# Stepwise mutation of a minibinder against a MaoC-like domain-containing protein

The target is a MaoC-like domain-containing protein from the Parcubacteria group.

Target sequence: MEPIDVEALSQYVGKSIGFSRWKTVTPELISQYADTINDHNKIHLDDAFAQSRGLPKAIAHGYLVVSLIPELLMELITFESGILNYGGDNLVFKKPVVAGAAIRLEAGIFEHKALRHGITKVTFDIKIYSEWEAKEELAVIFQPIFLFIKK

Starting binder sequence: HRRRRDDDDDRRRRRRDEDRDFINALLIAAAYLTDVAKRMTDRRARARILARARDILEDAYERIEEMEEDDDGSARALRRDYERQRAIYEAAAQ

Modelled complex:
């Protein structure tokens, strides 16, 4: 499926624009993120500790998973403009993402506002799915808001 | 055919929220374009980008004035944001 131009996304309000590829959330990525934000909680880094808490193994930081949204979303859209984070609504962590699991997102369009001056404000409807041992679960829902600004 | 005061108040609040949100988006866009222009070496392309930033700032100014006429307390914060970004723009445009 070809990426959809941001200005054309208005046709998809209330609709899905597709799924990203799968991306593995590796223990190495989690460790790098832990170092970056200085959050070394054992639940993210120590399988034995996570297992003592009833999890199959260590889990990704919730906001690490959220931070991967732009990379995956960019597979579904195309634009020739600057993109800025504006905000976000309704972030819910439904299920943990196990270290080594794969994630993908489904993107929908919640709201599309073509503002004046070549500014487009888009609120996406994001669902992040996690797959571990052939079981796929909804892990995150979120409505990120981006500004797309033509130069 | 019953009319409720709460519905009218909710509509007014949503409109004010939408106006503030739009003005905020304008100010963010103007800041972005001003930054882009500061890094450009092509004089004609820079002038075009600065002209867009200026048009956006003028639109924001007019809308902030309208909010101030309606005695909206949140307009004060937007006025401060506008003044800050206008100064940055003026420095970049000289």
């Amino acid at each position: 499926m070809e990426p959809i131009d941001v200005e054309a996304l208005s046709q998809y309000v209330g609709k899905s624009i597709g799924f990203s590829r799968w991306k593995t959330v590796t223990p190495e990525l989690i460790s790098q993120y832990a170092d970056t934000i200085n959050d070394h909680n054992k639940i993210h880094l120590d399988d034995a500790f996570a297992q003592s808490r009833g999890l199959p193994k260590a889990i990704a930081h919730g906001y690490l998973v959220v931070s991967l949204i732009p990379e995956l979303l960019m597979e579904l859209i195309t634009f020739e403009s600057g993109i800025l984070n504006y905000g976000g609504d309704n972030l819910v962590f439904k299920k943990p993402v196990v270290a080594g699991a794969a994630i993908r997102l489904e993107a929908g369009i919640f709201e599309h506002k073509a503002l004046r001056h070549g500014i487009t404000k888009v609120t996406f409807d994001i669902k992040i799915y996690s797959e571990w041992e052939a079981k796929e679960e909804l892990a995150v829902i979120f409505q990120p808001i981006f500004l797309f600004i033509k130069k | 055919h019953r009319r409720r005061r709460d519905d009218d108040d909710d509509r007014r609040r949503r409109r004010r929220d939408e106006d503030r949100d739009f003005i905020n988006a304008l100010l963010i866009a103007a800041a972005y374009l001003t930054d882009v222009a500061k890094r450009m070496t092509d004089r004609r392309a820079r002038a075009r980008i600065l002209a867009r930033a200026r048009d956006i700032l003028e639109d924001a100014y007019e809308r902030i004035e309208e909010m101030e006429e309606d005695d909206d307390g949140s307009a004060r914060a937007l006025r401060r944001d506008y003044e800050r970004q206008r100064a940055i723009y003026e420095a970049a445009a000289q």

All structures and binding outcomes here are predictions from modeled complexes, not measurements.

## 1. Positions 25 and 59

The first step changes the binder from A to F at position 25 and D to K at position 59. A25, in helix 1, lies against target strand residues Y86 and L147. D59, in helix 2, forms a salt bridge with target R116 and a hydrogen bond with H117.

The variant is predicted to perform far worse than the starting design. No reliable binding arrangement emerges. Phenylalanine may crowd the strands and lysine may repel target R116, but their effects cannot be separated.

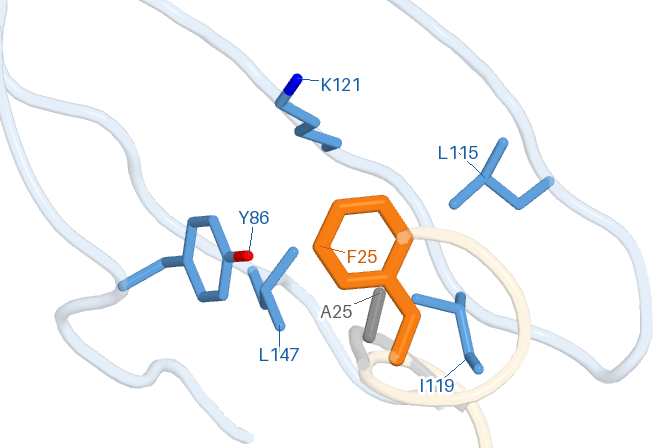
A to F at binder position 25 near target Y86, L115, K121 and L147, with the old side chain gray, the new one orange and target residues blue. Here and below, any dashes link polar atoms that lie close in one sampled model; the text counts only contacts that most of the models share.

## 2. Positions 21 and 29

The mutations are D to L at position 21 and A to M at position 29, both in helix 1. Binder D21 packs against and hydrogen-bonds to target Y86, and forms a salt bridge with K121. Binder A29 contacts target I119 and I149.

Relative to the starting design, the predicted outcome is a large loss. The binder's placement becomes uncertain. Leucine cannot reproduce aspartate's polar side-chain interactions, and methionine may be too long for the space alanine occupies.

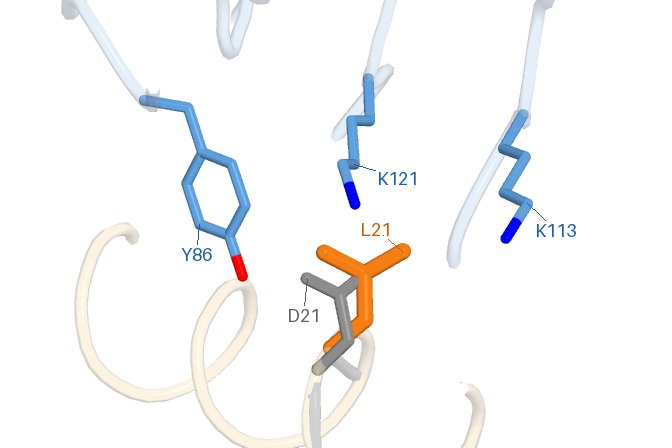
D to L at binder position 21, overlaid on the earlier pose, with target Y86, K113 and K121.

## 3. Position 29

This step makes a single mutation, A to S at position 29, where the binder's methyl group meets target I119 and I149.

Carrying serine, the design is predicted to bind more strongly than the starting design, and the mutation is kept. S29 touches the same target isoleucines and gains no hydrogen bond to the target. A small side chain appears to fit, but the contacts do not explain the improvement.

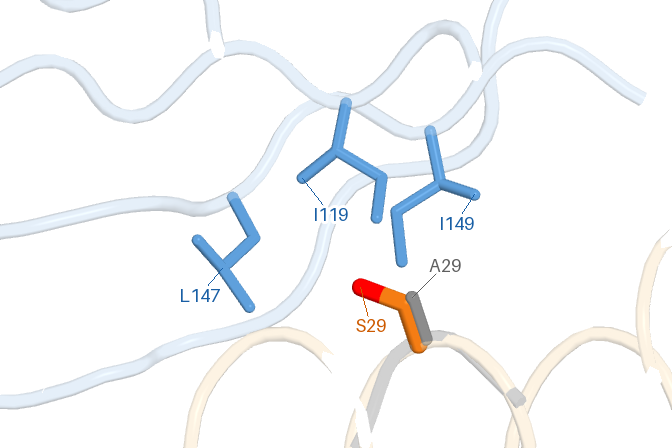
A to S at binder position 29, with target I119, L147 and I149.

## 4. Positions 25 and 28

The mutations are A to I at position 25 and I to V at position 28. Both original residues, about a helical turn apart, rest on target Y86 and L147.

This variant is predicted to outperform the best design so far, and both mutations are carried forward. Binder I25 keeps its predecessor's contacts and also reaches target L115 and K121, while V28 lies against target L84 and Y86. Enlarging one side chain while trimming its neighbor may fit the helix more closely to the strands, although neither mutation can be credited alone.

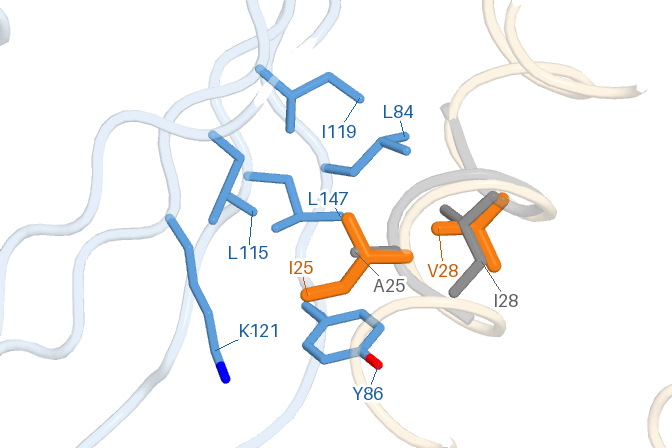
A to I at binder position 25 and I to V at position 28, with target L84, Y86, L115, K121 and L147.

## 5. Positions 33 and 55

This step combines L to F at position 33 with D to S at position 55. Binder L33, in helix 1, contacts target I149, and D55, in helix 2, only grazes target H117.

Compared with the best design so far, the predicted result is a large loss, and the pair is dropped. The new residues keep similar contacts, but binder Y32 loses target G82, and binder R48 and I49 lose their interactions with target K151. The bulkier ring at position 33 may displace nearby parts of both helices.

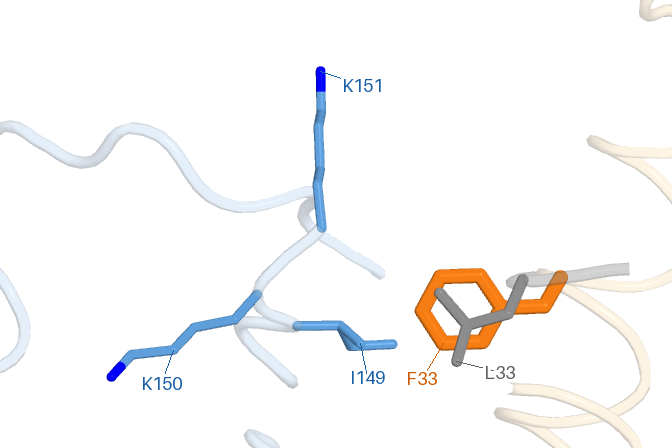
L to F at binder position 33, with target I149, K150 and K151.

## 6. Positions 24 and 56

The mutations are N to I at position 24 and I to Y at position 56. Binder N24 hydrogen-bonds to target Y86, and I56 sits against target loop residue H117.

With these mutations, the design is expected to bind more weakly than the best design so far, which is retained. Binder Y56 contacts target R116 and I119 and hydrogen-bonds to the H117 backbone, and binder F22 now reaches R116. However, binder I24 only brushes target Y86, and D21 loses its hydrogen bonds and packing there. The losses around Y86 may outweigh the gains at the loop.

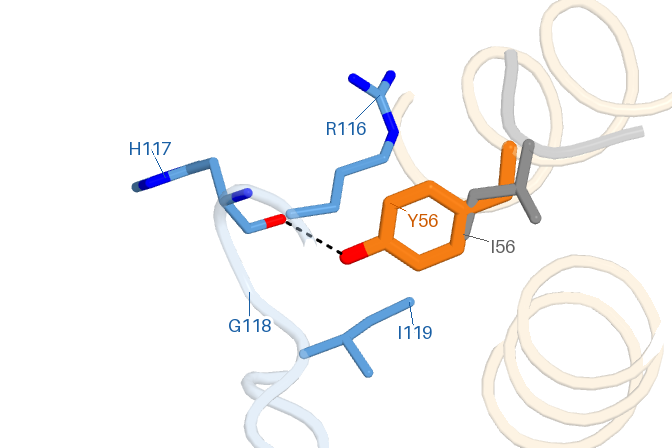
I to Y at binder position 56, with target R116, H117, G118 and I119.

## 7. Positions 28 and 33

This step introduces V to I at position 28 and L to I at position 33. Binder V28 contacts target L84 and Y86, and L33 contacts target I149.

The variant is predicted to perform worse than the best design so far and is set aside. Binder I28 touches target Y86 but not L84, I33 still meets I149, and binder R48 loses its hydrogen bond to the target K151 backbone. Both sites remain hydrophobic, so side-chain shape probably matters.

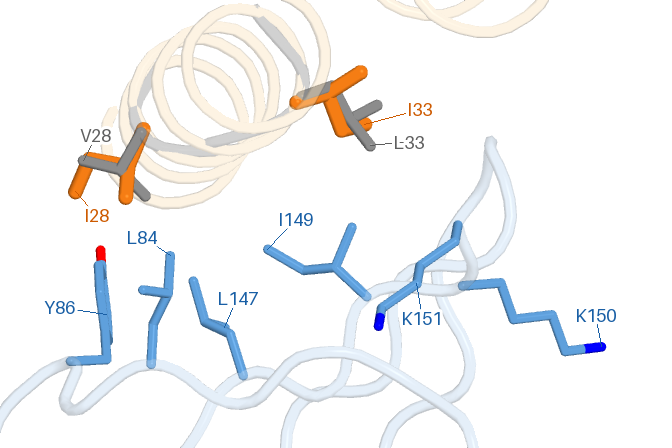
V to I at binder position 28 and L to I at position 33, with target L84, Y86, L147 and I149.

## 8. Position 59

The mutation is D to T at position 59, where the binder's aspartate pairs with target R116 and hydrogen-bonds to H117.

Against the best design so far, the predicted outcome is essentially neutral, and aspartate stays. Binder T59 loses the salt bridge but keeps a hydrogen bond to target H117 and packs against it, which may compensate in this design.

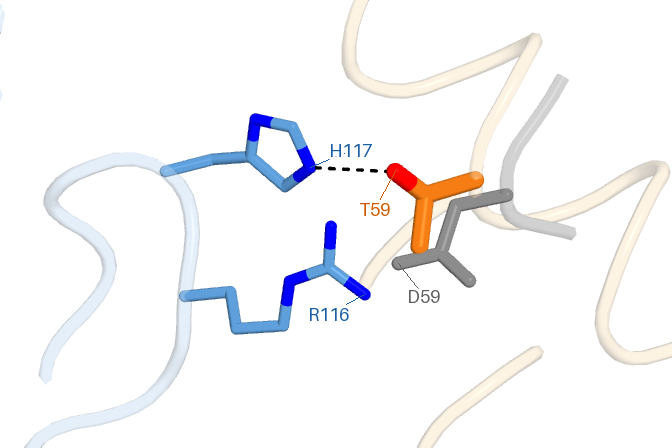
D to T at binder position 59, with target R116 and H117.

## 9. Positions 22 and 52

The mutations are F to D at position 22 and R to W at position 52. Binder F22 rests on target L115, and R52 hydrogen-bonds to the backbone of target H117, K150 and K151.

Carrying both, the design is predicted to bind more strongly than the best design so far, and replaces it. Binder D22 still touches target L115 and adds a salt bridge to K113. Binder W52 keeps the hydrogen bond to the target H117 backbone and lies against I149, K150 and K151. Meanwhile, binder V28 loses its packing with target Y86, and R48 and I49 disengage from K151.

Adding an acid and removing an arginine plausibly suits this basic surface, and the indole ring offers broad packing. The share of each mutation is unknown.

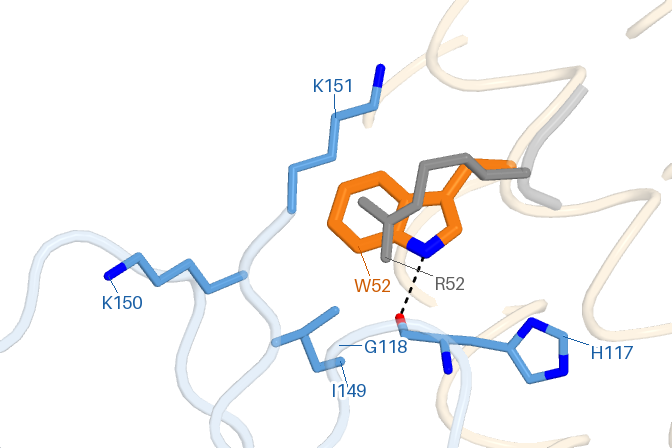
R to W at binder position 52, with target H117, I149, K150 and K151.

## 10. Positions 22 and 59

This step makes D to F at position 22 and D to E at position 59. Binder D22 pairs with target K113 and touches L115, while D59 engages target R116 and H117.

The variant is predicted to fare far worse than the best design so far and is discarded. Modeling gives no dependable complex. Phenylalanine cannot pair with target K113, and glutamate may place its charge too far out. Earlier designs tolerate F22, so its return alone may not explain the loss.

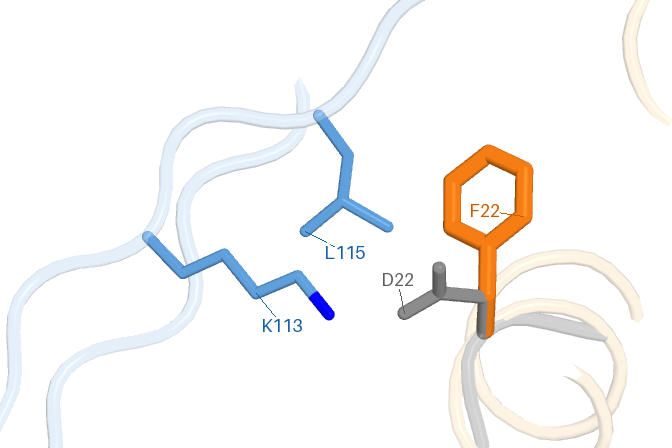
D to F at binder position 22, overlaid on the earlier pose, with target K113 and L115.

## 11. Position 59

D to T at position 59 is tested again, now with binder D22 and W52 present. D59 forms a salt bridge with target R116, and both hydrogen-bonds to and packs against H117.

The predicted outcome, relative to the best design so far, is a loss, so aspartate remains. Binder T59 keeps the target H117 interactions without the salt bridge. Unlike in step 8, aspartate already packs against H117, so threonine may have nothing to offer in exchange.

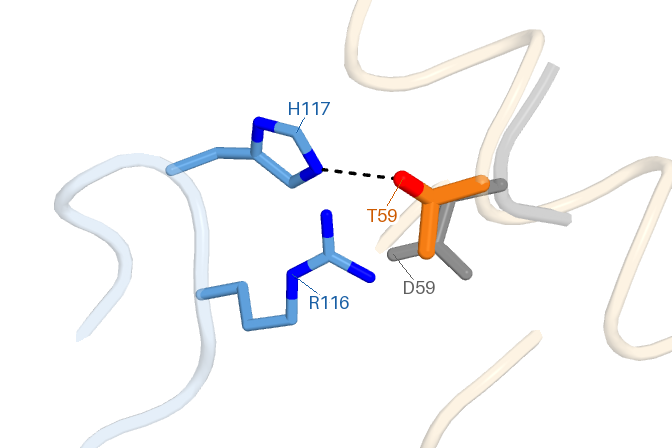
D to T at binder position 59, with target R116 and H117.

## 12. Positions 48 and 55

The mutations, both in helix 2, are R to S at position 48 and D to G at position 55. Binder R48 now has no persistent target contact, and D55 only skims target H117.

With this pair, the design is expected to bind about as well as the best design so far, which stands. Binder S48 hydrogen-bonds to target K151, and G55 remains marginal to H117. Both positions appear peripheral.

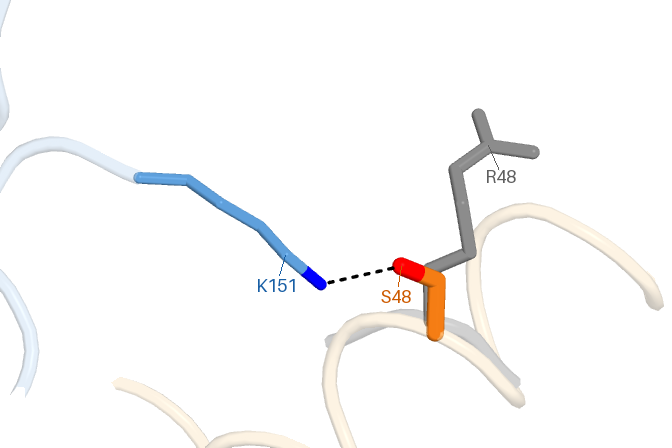
R to S at binder position 48, with target K151.

## 13. Position 33

The single mutation is L to A at position 33, where the binder's leucine meets target I149.

The variant is predicted to perform worse than the best design so far, and leucine is kept. Binder A33 makes no lasting target contact, and its neighbor Y32 loses target G82. Alanine is probably too short to support this hydrophobic patch.

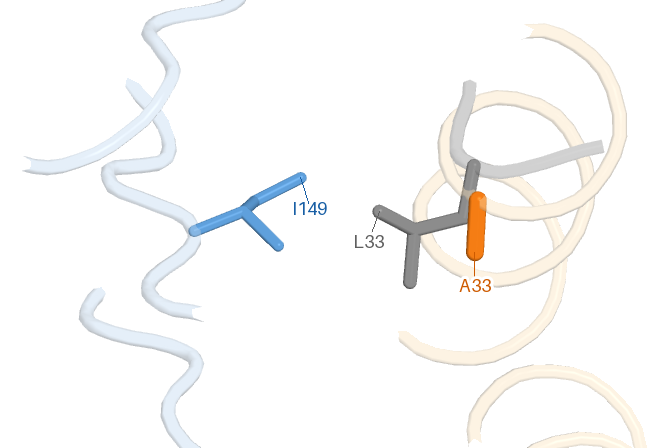
L to A at binder position 33, with target I149.

## 14. Positions 26 and 84

The mutations are L to Y at position 26 and R to Y at position 84. Binder L26, in helix 1, lightly touches target H117 and I119. Binder R84, in helix 3, has no stable target contact.

Compared with the best design so far, the predicted result is a draw, and neither mutation is adopted. Binder Y26 packs against target L115, H117 and I119 and hydrogen-bonds to the R116 backbone, while binder Y84 remains uninvolved. Why the added contacts bring no gain is unclear.

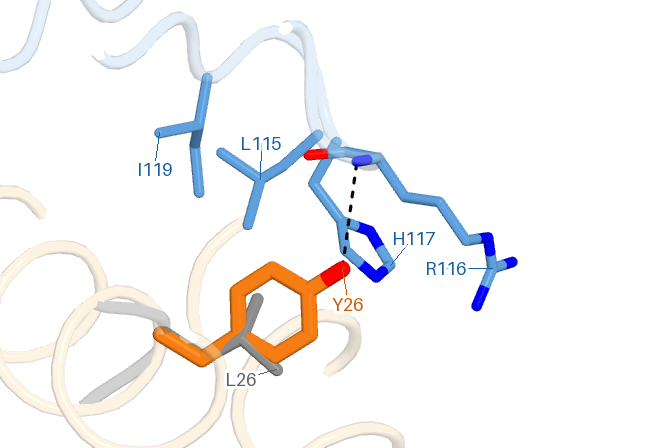
L to Y at binder position 26, with target L115, R116, H117 and I119.

## 15. Positions 26 and 48

This step pairs L to Y at position 26 with R to S at position 48. Binder L26 grazes target H117 and I119, and R48 makes no regular contact.

Carrying these, the design is predicted to bind no differently from the best design so far, which is unchanged. Binder Y26 repeats its contacts from step 14, suggesting that the ring fits without helping. Binder S48 lacks the hydrogen bond to target K151 seen in step 12, so that bond is probably incidental.

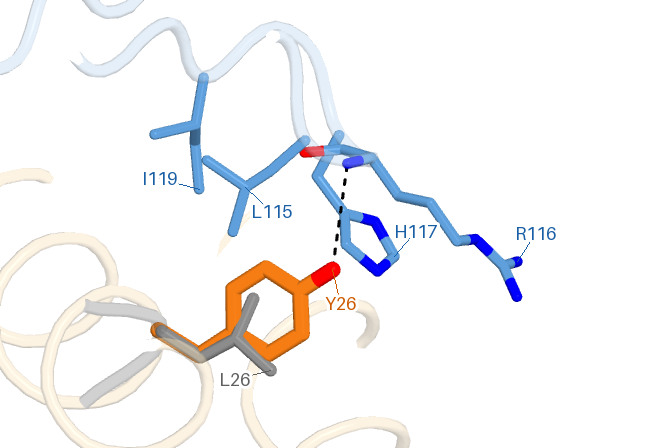
L to Y at binder position 26, with target L115, R116, H117 and I119.

## 16. Position 55

D to G at position 55 is now made alone. The binder's aspartate only brushes target H117.

The variant is predicted to perform on par with the best design so far and is not carried forward. Binder G55 is similarly marginal to target H117, suggesting that this side chain contributes little.

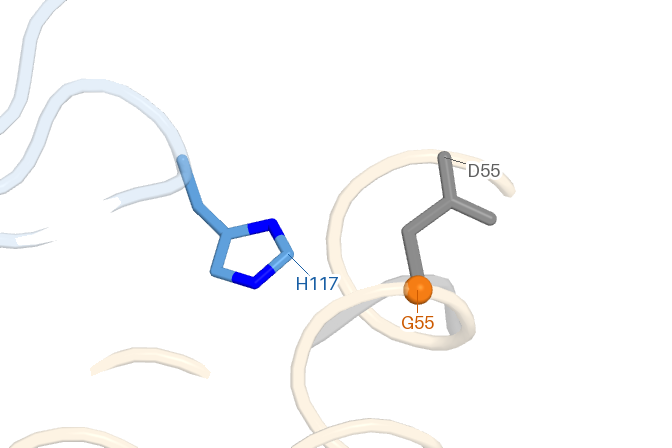
D to G at binder position 55, with target H117.

## 17. Positions 21 and 59

The mutations are D to E at position 21 and D to G at position 59. Binder D21 engages target Y86 and K121, and D59 engages target R116 and H117.

Relative to the best design so far, the predicted outcome is a large loss, and both aspartates stay. Binder E21 keeps the salt bridge to target K121 but loses the hydrogen bond and packing with Y86. Binder G59 gives up target R116 and hardly reaches H117. Weakening polar anchors on both helices probably accounts for the result.

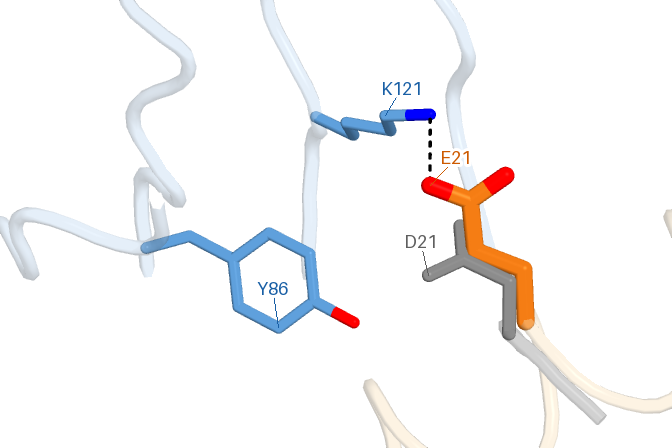
D to E at binder position 21, with target Y86 and K121.

## 18. Positions 28 and 56

This step combines V to L at position 28 with I to Q at position 56. Binder V28 now only lightly touches target L84, Y86 and L147, and I56 rests against target H117.

With both, the design is predicted to bind far more weakly than the best design so far, and the pair is dropped. No convincing binding mode is found. Leucine may crowd the strands, and glutamine may pack poorly against the histidine.

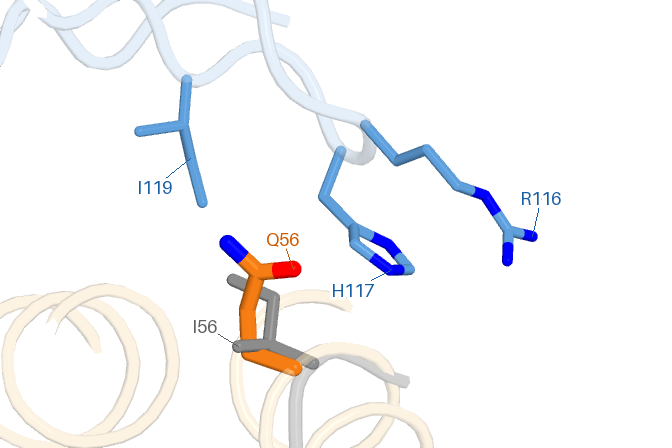
I to Q at binder position 56, overlaid on the earlier pose, with target R116, H117 and I119.

## The best design and what the predictions favor

The best design comes from step 9 and differs from the start by D22, I25, V28, S29 and W52. It is predicted to bind far better than the starting design, with a confidently modeled interface.

Final binder sequence: HRRRRDDDDDRRRRRRDEDRDDINILLVSAAYLTDVAKRMTDRRARARILAWARDILEDAYERIEEMEEDDDGSARALRRDYERQRAIYEAAAQ

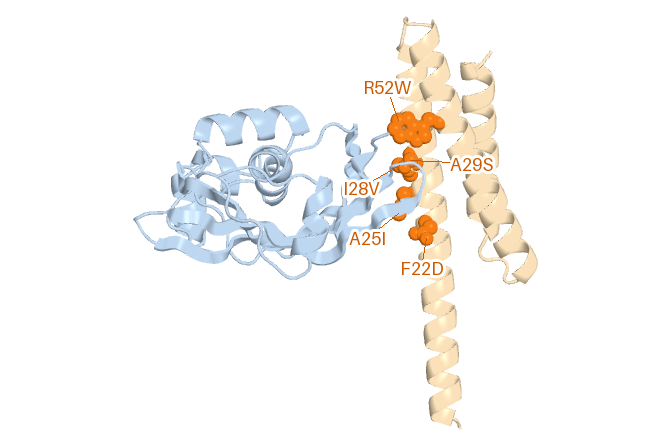
The final complex, with the target pale blue, the binder pale orange and side chains that differ from the start as orange spheres.

In helix 1, the predictions favor closely sized side chains against the target's strands. Binder I25 covers target Y86, L115, K121 and L147, with a compact V28 beside it and a small S29 against target I119. Binder Y32 lies over target G82, L84 and I149, and position 33 does best with leucine against I149. In helix 2, the favored design places W52 against target I149 to K151 and I56 against H117.

Around this packing, the predictions favor short acidic residues facing the target's basic ones: binder D21 with target K121, D22 with K113, and D59 with R116. Binder D21 and N24 also hydrogen-bond to target Y86, and D59 to H117. The substitutions tried at binder positions 26, 48, 55 and 84 offer no predicted gain.

The predictions argue against shortening L33 or removing the charge at position 59 in the final design. They also disfavor, on evidence from paired mutations only, phenylalanine at position 25 or 33, larger residues at 28, methionine at 29, replacing I56, disrupting the hydrogen bonds to target Y86, and lengthening D21 or D59 to glutamate.